Interviewer: What is the target, and where does the binder sit?

Designer: It is ScpB, a subunit of the SMC-Scp complex, from Phycisphaerae, and the sequence may cover just one domain. The site is a largely hydrophobic surface of helices and loops, with charged residues along its edge. Every structure and binding outcome here is computed, and none is measured.

Interviewer: The target sequence is: MSTPDEATIETSPTDAGPTAMPSRLESMPLTRRIEGLLMSADKPLGEGRLANWLGLTGKGREAQVREAIELLNSFYAEHDRAFRIDRLAGGWQLLTHPEISPLLDHVHHEKKRRELSPAQLETLSIVAWRQPVLRAEIDELRGVASQDHLRLLTEHRLVQIVGQAEVPGRPNLYGTSREFLRVFGLGSLDDLPLVDGFERPKEVPSTAESSAPEDEEGLTEEVEATEESASVDSTPA

The starting design, an 80-residue minibinder, is: MLDRFIDYLESLAENNPDAREELREIIRWLKRRRARIDDYGDEDDVEDLASLFRASNNPIGKLAILAFIFMRAERRRRRR

Modelled complex:
Amino acid sequence: MSTPDEATIETSPTDAGPTAMPSRLESMPLTRRIEGLLMSADKPLGEGRLANWLGLTGKGREAQVREAIELLNSFYAEHDRAFRIDRLAGGWQLLTHPEISPLLDHVHHEKKRRELSPAQLETLSIVAWRQPVLRAEIDELRGVASQDHLRLLTEHRLVQIVGQAEVPGRPNLYGTSREFLRVFGLGSLDDLPLVDGFERPKEVPSTAESSAPEDEEGLTEEVEATEESASVDSTPA
Amino acid sequence: MLDRFIDYLESLAENNPDAREELREIIRWLKRRRARIDDYGDEDDVEDLASLFRASNNPIGKLAILAFIFMRAERRRRRR
């Protein structure tokens, strides 16, 4: 206790330092207060920031925050909640449990798939019938660059990296996913129709295990710009 | 080769009542293009195909449209 300076003022939280916490909130369990702060946050919160906002002082205050988070997560696990508090670079955040991710991905990909552009559809078609296929081969067929379209199709989970070519640079090989099979009503890739006498695509390994090596196409040419479509990253939809 | 694809779609329509009307619409669109068999590079066709894809409610119809988009891409490459 020590100070009556608990400010009644709600200062802007943007860069405001810790303000005195209203005394009526101090009767609330620490776990409940932490849960409330994490629920309202749009970014990860550090242990020190949490401790400051909670009015915790002393050497072990960050450990108190971690212990409370562990209690919350134990409760969430025991009651099979769809969310938990994860450690992310920069702090803690309340997030959906990883087990729910396939459902959320399904919902998001359904929306985005219905809005595929003509260029994305052309790119997807080439992957479907020419897989396993290199980006360079897709670009040759299209006559224009397909890097952004491949990235978006991968984000939609219609396309995946299925391996690396055995040529200098070891560029990624692309193929369709299980989600592609589900969306297009196929039992397997053998169900793709024959087109202009082309062979059906060979079945490729599941991405679940042979995920793309981290040394992919960025390896082939350091100038590729394949990577910097920043907008791809945090689509809010 | 386009005729073989149309035959395939007609067979799909016979075997998939839920997709029949969508497949018939696609087949009609393709038959119009058969009369203009050499125009695979038309940008308006790509927009039409994308519109058909967005309007499709059946996976089999979506697949048919996607397959034709691939056939177009292959044909355009050969002309280059």
């Amino acid at each position: 206790m020590s100070t009556p300076d608990e400010a009644t003022i709600e200062t802007s939280p943007t860069d405001a330092g810790p303000t005195a916490m209203p005394s009526r909130l101090e009767s609330m369990p620490l776990t409940r207060r932490i849960e409330g702060l994490l629920m309202s946050a749009d970014k990860p919160l550090g242990e020190g920031r949490l401790a400051n906002w909670l009015g915790l002082t002393g050497k072990g205050r960050e450990a108190q925050v971690r212990e409370a988070i562990e209690l919350l997560n134990s409760f969430y696990a025991e009651h099979d909640r769809a969310f938990r508090i994860d450690r992310l670079a920069g702090g803690w955040q309340l997030l959906t449990h990883p087990e729910i991710s396939p459902l959320l991905d399904h919902v998001h990909h359904e929306k985005k798939r219905r809005e595929l552009s003509p260029a994305q559809l052309e790119t997807l078609s080439i992957v479907a019938w020419r897989q396993p296929v290199l980006r360079a081969e897709i670009d040759e067929l299209r006559g224009v660059a397909s890097q952004d379209h491949l990235r978006l199709l991968t984000e939609h989970r219609l396309v995946q990296i299925v391996g690396q070519a055995e040529v200098p640079g070891r560029p990624n090989l692309y193929g369709t996913s299980r989600e592609f099979l589900r969306v297009f009503g196929l039992g397997s890739l053998d169900d793709l129709p024959l087109v202009d006498g082309f062979e059906r695509p060979k079945e490729v390994p599941s991405t679940a295990e042979s995920s793309a090596p981290e040394d992919e196409e960025g390896l082939t040419e350091e100038v590729e710009a394949t990577e910097e479509s920043a907008s791809v990253d945090s689509t809010p939809a | 080769m386009l005729d073989r694809f149309i035959d395939y779609l007609e067979s799909l329509a016979e075997n998939n009542p839920d997709a029949r009307e969508e497949l018939r619409e696609i087949i009609r669109w393709l038959k119009r293009r058969r009369a203009r068999i050499d125009d695979y590079g038309d940008e308006d066709d790509v927009e039409d195909l994308a519109s058909l894809f967005r309007a499709s409610n059946n996976p089999i119809g979506k697949l048919a449209i996607l397959a034709f988009i691939f056939m177009r891409a292959e044909r355009r490459r050969r002309r280059r």

How do they meet?

Designer: Mainly through the binder's fourth helix, which lies across the target's Leu121, Ser125, Trp129 and Phe184. Its third helix reaches the target's Pro118. Each mutant is compared with the reference, the best design so far.

Interviewer: Does the mutant with Arg54Leu and Arg76Gly enhance binding?

Designer: No, it is predicted to reduce binding. In the third helix, Arg54 grazes the target's Leu116, while leucine has no lasting contact. In the fourth, glycine gives up Arg76's salt bridge to the target's Glu122, and may loosen the helix. The binder's Arg80 also loses its hydrogen bond to Glu140. Either substitution could be responsible.

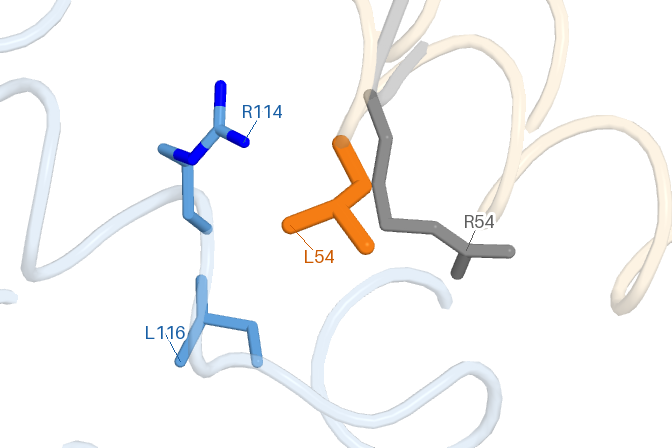
Arg54Leu near the target's Arg114 and Leu116, with the old side chain gray, the new one orange and target residues blue. Only one of the repeated predictions is pictured each time, with dashes for its possible hydrogen bonds; the description keeps to bonds found in a majority of the models.

Interviewer: What's the binding outcome of Tyr8Lys, Phe70Gln and Arg80Val?

Designer: A large predicted reduction, with no reliable placement of the binder. In the reference, Tyr8 touches the target's Pro193, Phe70 nestles among Ile126, Trp129, Arg130 and their neighbours, and Arg80 hydrogen-bonds to the backbone of Glu140 and Leu141. Trading a central aromatic ring for polar glutamine seems costly, but it isn't tested alone.

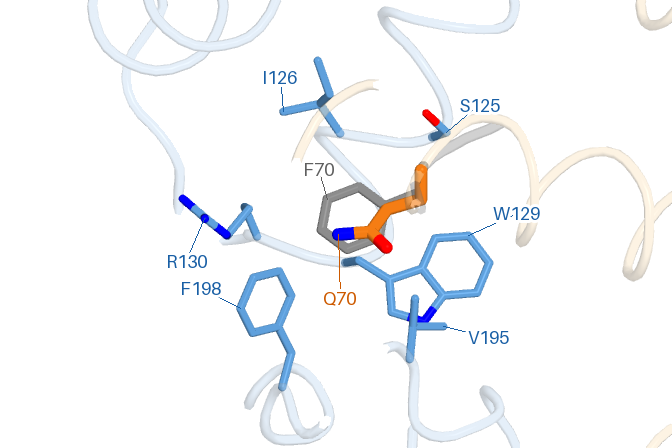
Phe70Gln laid onto the earlier pose, beside the target's Ser125, Ile126, Trp129 and Arg130.

Interviewer: Is Leu63Tyr better, worse or the same?

Designer: Worse, by prediction. From the fourth helix, Leu63 fits among the target's Trp129, Phe184, Leu186 and Pro193. Tyrosine keeps Trp129 and Pro193 and reaches Leu192, but leaves Phe184 and Leu186. Its rigid, polar-tipped ring probably fits this hydrophobic hollow poorly.

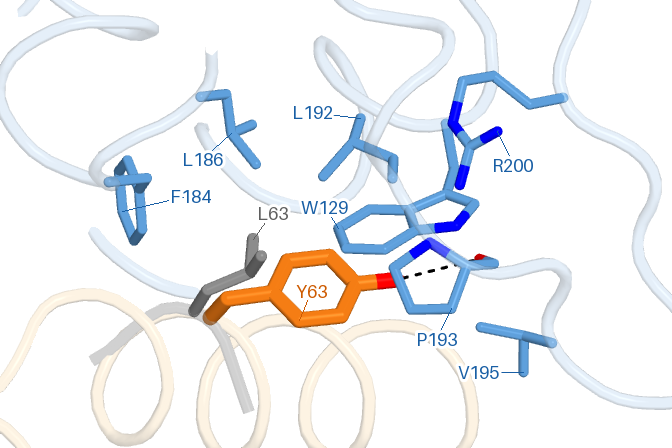
Leu63Tyr among the target's Trp129, Phe184, Leu186, Leu192 and Pro193.

Interviewer: Is Ala50Leu a favourable change?

Designer: No, it is modelled as unfavourable. Both side chains touch the target's Pro118 from the third helix, so the added bulk finds no new partner, and the binder's Ile69 loses the target's Ser125. Space may be tight here, though the contacts don't establish that.

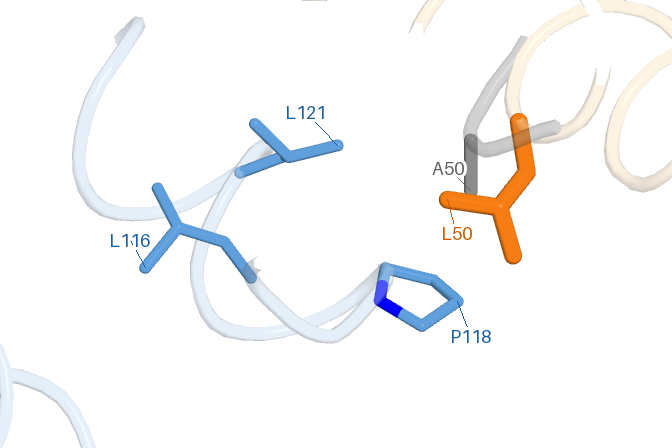
Ala50Leu beside the target's Leu116, Pro118 and Leu121.

Interviewer: Is Ala67Leu likely to strengthen binding?

Designer: Yes, the prediction says so. In the fourth helix, alanine touches only the target's Trp129, whereas leucine also reaches Pro193, plausibly filling spare hydrophobic space. The binder's Ile69 again loses Ser125, so that loss need not be decisive, and Ala73 loses Ile126. This mutant becomes the reference.

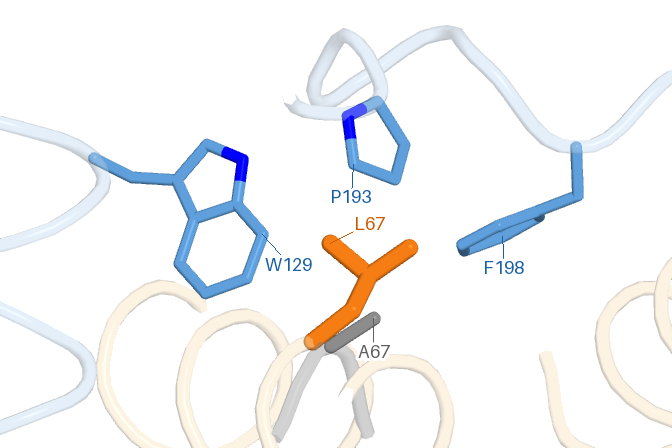
Ala67Leu near the target's Trp129, Pro193 and Phe198, with the old binder laid onto the new pose.

Interviewer: Do Phe53Tyr, Phe70Tyr and Arg78Ala together enhance binding?

Designer: Yes, they are predicted to. The binder repositions, and Tyr70 keeps most of phenylalanine's neighbours, losing the target's Val195 but adding hydrogen bonds with Arg130 and Ser125. Tyr53 still meets Leu121 and Phe184, and position 78 stays off the interface. The new hydrogen bonds are a plausible cause, though not an isolated one. All three substitutions carry forward.

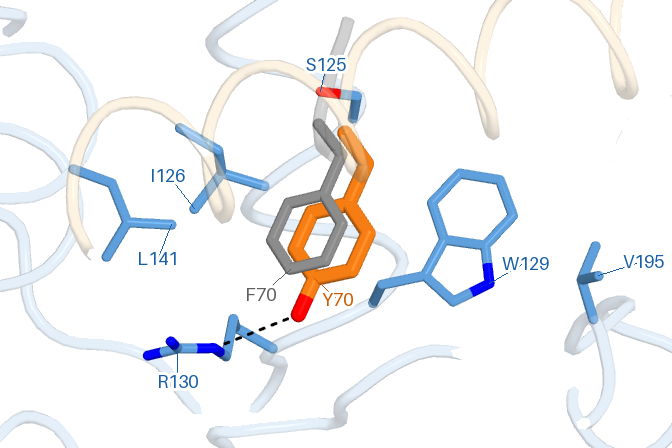
Phe70Tyr among the target's Ser125, Ile126, Trp129 and Arg130.

Interviewer: What comes of Leu2Ile, Arg4Asp and Tyr53Phe?

Designer: No meaningful shift in predicted binding. In the first helix, position 2 remains away from the target, and Asp4 only brushes the target's Phe198, which Arg4 rests against. Either ring at 53 meets Leu121 and Phe184 despite some repositioning, suggesting that the hydroxyl is dispensable. The reference stays.

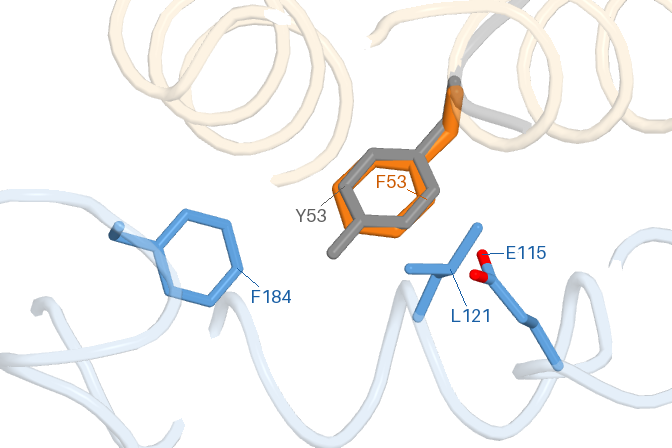
Tyr53Phe beside the target's Glu115, Leu121 and Phe184, with the old binder laid onto the new pose.

Interviewer: How does the mutant with Phe5Leu, Ala50Lys and Arg80Pro compare?

Designer: It is predicted to be far worse. Leu5 loses a faint contact with the target's Val195, Lys50 puts a long, charged side chain against Pro118, and Pro80 cannot keep the hydrogen bond to Glu140. The binder moves, its Glu47 leaving Pro118 and its Glu74 leaving Leu141, although Arg4 gains a salt bridge to Asp196. The blame can't be divided.

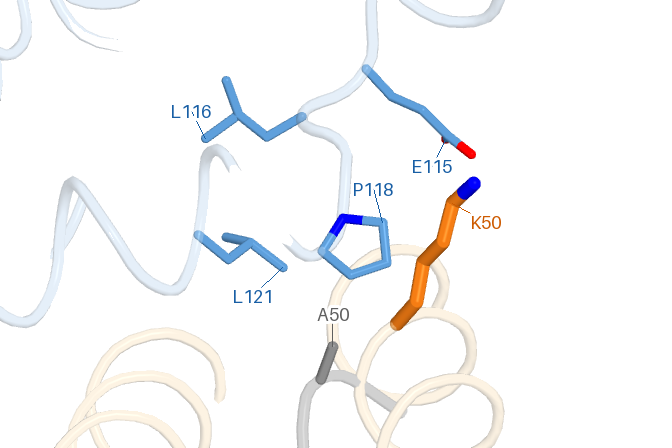
Ala50Lys near the target's Glu115, Leu116, Pro118 and Leu121.

Interviewer: Would Arg77Ala be favourable?

Designer: It is computed to be neutral. Late in the fourth helix, the reference's Arg77 touches the target's Leu141 but sits near the similarly charged Arg130. Alanine keeps Leu141 and removes that pairing, while the binder shifts and its Met1 leaves Phe198. Any relief may be small or offset.

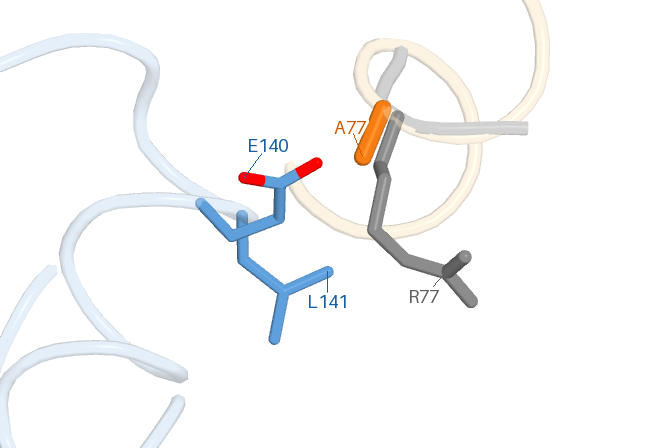
Arg77Ala near the target's Glu140 and Leu141, with the old binder laid onto the new pose.

Interviewer: Is Arg77Tyr likely to strengthen binding?

Designer: No, it is probably neutral, going by the model. Tyrosine also removes the positive charge, keeps the target's Leu141 and hydrogen-bonds to Glu140, but the binder adjusts and its Glu74 loses Leu141. This edge position seems tolerant, and the reference keeps arginine.

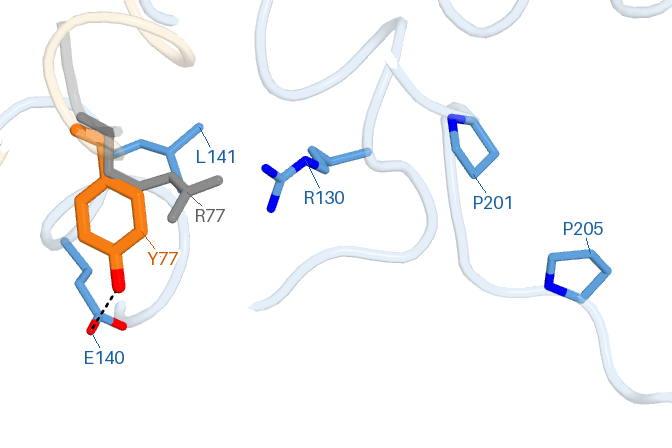
Arg77Tyr beside the target's Arg130, Glu140 and Leu141.

Interviewer: Does combining Ala50Val and Leu66Ala enhance binding?

Designer: No, predicted binding falls. Val50 still touches just the target's Pro118. Leu66, central to the fourth helix's binding face, reaches Leu121, Leu124, Ser125, Trp129, Phe180 and Phe184. Alanine retains only Trp129, with a backbone hydrogen bond to Ser125. An underfilled pocket is a reasonable inference, but extra bulk at 50 may contribute.

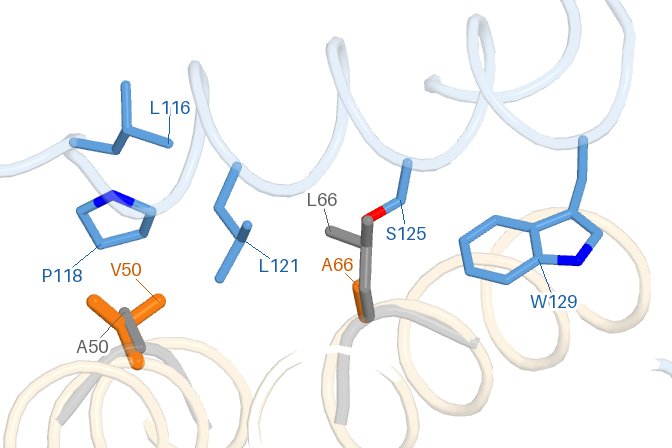
Leu66Ala and Ala50Val near the target's Pro118, Leu121, Ser125 and Trp129, with the old binder laid onto the new pose.

Interviewer: What's the outcome of Leu63Met with Leu66Ile?

Designer: No real change is predicted. With the binder reseated, Met63 keeps the target's Phe184 and Pro193 but loses Trp129 and Leu186. Ile66 holds Trp129, Phe180 and Phe184 while letting go of Leu121, Leu124 and Ser125. Similar-sized hydrophobic side chains apparently cover enough of this surface.

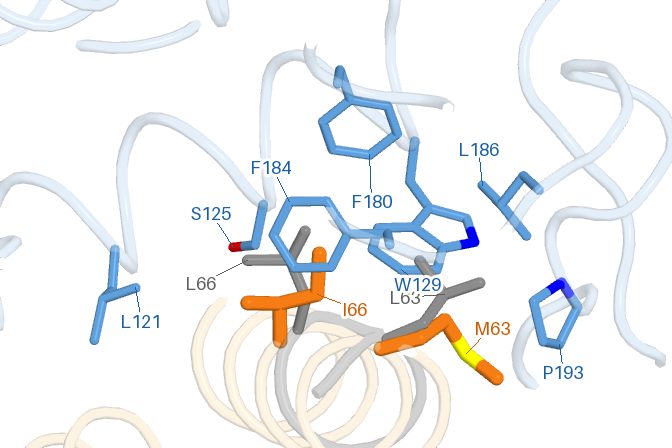
Leu66Ile and Leu63Met near the target's Leu121, Trp129, Phe180, Phe184 and Pro193.

Interviewer: Is the mutant with Leu63Met, Ala73Thr and Glu74Lys better, worse or the same?

Designer: About the same in the model. Met63 again keeps the target's Phe184 and Pro193, and Thr73 retains Ile126 but not Glu122. Lys74 exchanges glutamate's salt bridge to Arg130 for one to Glu199. The binder moves, bringing its Tyr8 and Leu67 against Phe198, so gains may balance losses.

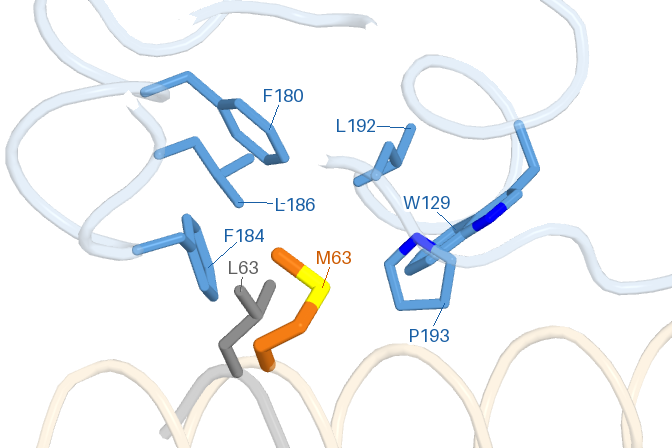
Leu63Met among the target's Trp129, Phe184, Leu186 and Pro193.

Interviewer: Are Leu66Arg and Arg80Met favourable together?

Designer: No, they are predicted to be strongly unfavourable, and no trustworthy bound arrangement emerges. Arginine would bring a charge into Leu66's pocket, lined by the target's Leu121, Trp129 and Phe184. Methionine lacks the polar tip Arg80 can offer Glu140's backbone. Burying a charge is the natural suspect, but every mutant with a large drop also replaces Arg80.

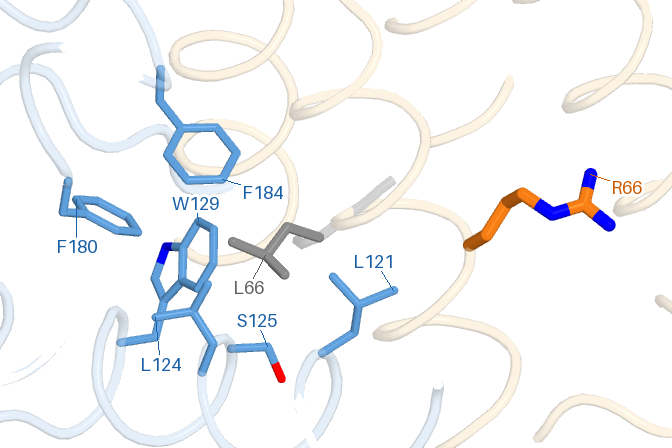
Leu66Arg laid onto the earlier pose, among the target's Leu121, Trp129, Phe180 and Phe184.

Interviewer: Are Asp45Val and Val46Leu likely to strengthen binding?

Designer: Yes, likely, according to the prediction. Both lie in the third helix, where position 45 has no lasting target contact either way. Leu46 keeps valine's contact with the target's Pro118 and extends to Glu122, which the binder's Ala73 leaves. Longer reach may help, as might removing an acidic residue. Both enter the reference.

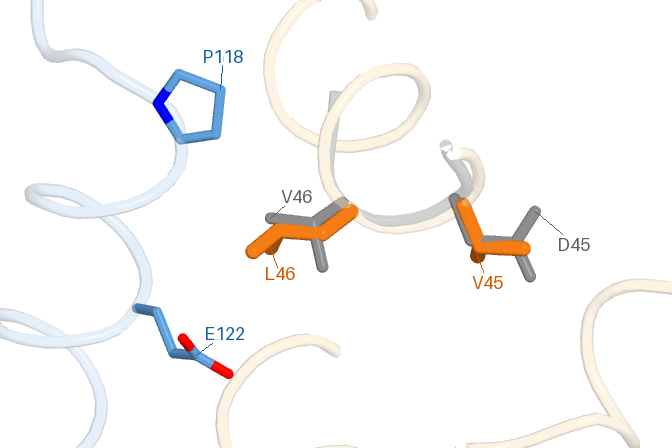
Val46Leu and Asp45Val near the target's Pro118 and Glu122.

Interviewer: Does Leu63Val enhance binding?

Designer: No, predicted binding is essentially unaltered. Valine keeps the target's Trp129, Phe184 and Pro193, losing Leu186. The binder shifts and its Arg76 loses the salt bridge to Glu122, without evident cost. Like methionine and unlike tyrosine, valine preserves the Phe184 contact, which may be what matters.

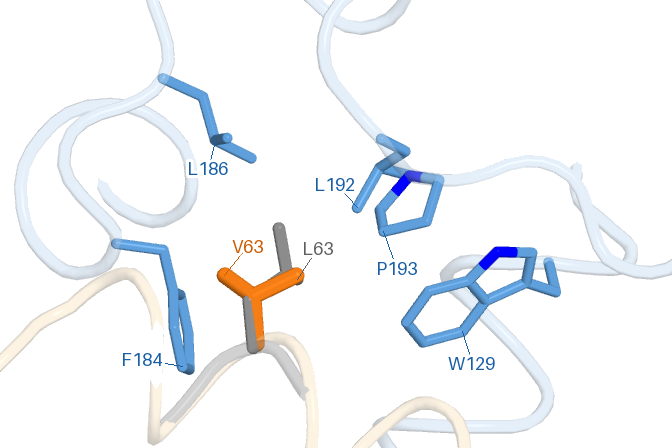
Leu63Val among the target's Trp129, Phe184, Leu186 and Pro193, with the old binder laid onto the new pose.

Interviewer: What's the binding outcome of Glu47Asp?

Designer: No appreciable shift is computed. Glu47, in the third helix, leans on the target's Pro118, and the shorter aspartate only skims it while keeping the charge. That contact seems to contribute little.

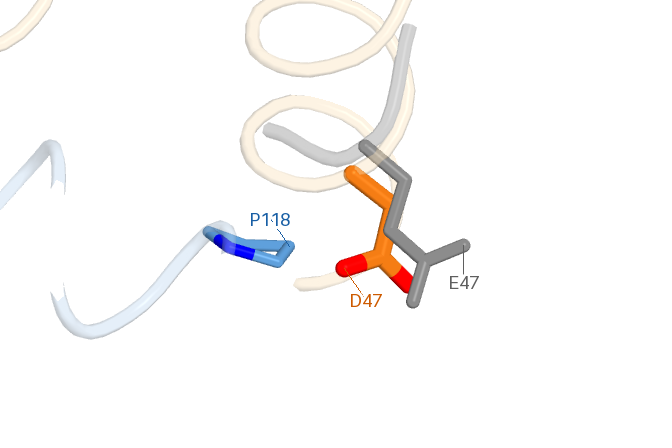
Glu47Asp beside the target's Pro118.

Interviewer: Is Met71Leu better, worse or the same?

Designer: The same, as predicted. From the fourth helix, both side chains meet the target's Val195 and Phe198, and leucine adds Glu199. The binder's Tyr8 gains Phe198 and its Tyr70 gains Val195, but these additions bring no clear benefit. Methionine stays.

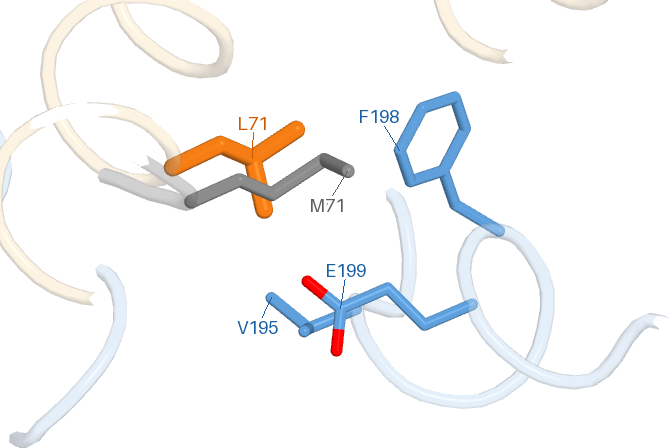
Met71Leu beside the target's Val195, Phe198 and Glu199.

Interviewer: Which design is best overall?

Designer: The one carrying Asp45Val, Val46Leu, Phe53Tyr, Ala67Leu, Phe70Tyr and Arg78Ala. It is predicted to bind far better than the start, with a confidently modelled interface.

Its sequence is: MLDRFIDYLESLAENNPDAREELREIIRWLKRRRARIDDYGDEDVLEDLASLYRASNNPIGKLAILLFIYMRAERRRARR

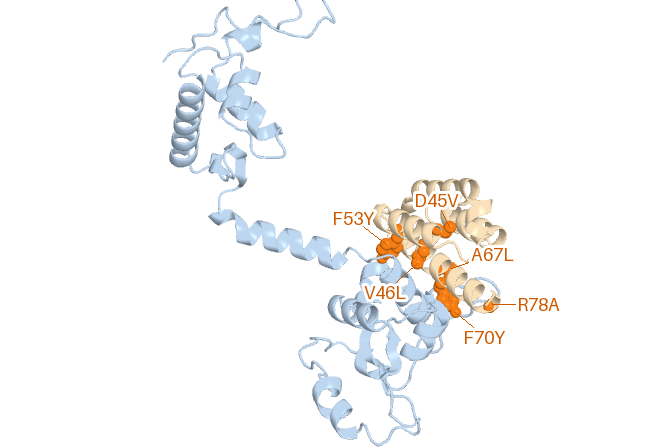
The whole final complex, with the target pale blue, the binder pale orange and side chains that differ from the start as orange spheres.

Interviewer: So what does this target want from a binder?

Designer: The predictions favor a hydrophobic face on the fourth helix. That means leucine or isoleucine at binder position 66, leucine, methionine or valine at 63, and leucine at 67, together covering the target's Trp129, Phe184 and Pro193. They favor an aromatic ring at 70, where tyrosine can also hydrogen-bond to Arg130, and accept phenylalanine or tyrosine at 53. Beside the target's Pro118, they favor alanine at 50 and leucine at 46, the latter seen only with Val45. Positions 47, 71 and 77 tolerate the replacements tried.

They argue against tyrosine at 63 and added bulk at 50. From combined substitutions, and so less certainly, they also discourage a tiny or charged residue at 66, glutamine at 70, and giving up Arg80, whose hydrogen bond reaches the target's backbone at Glu140.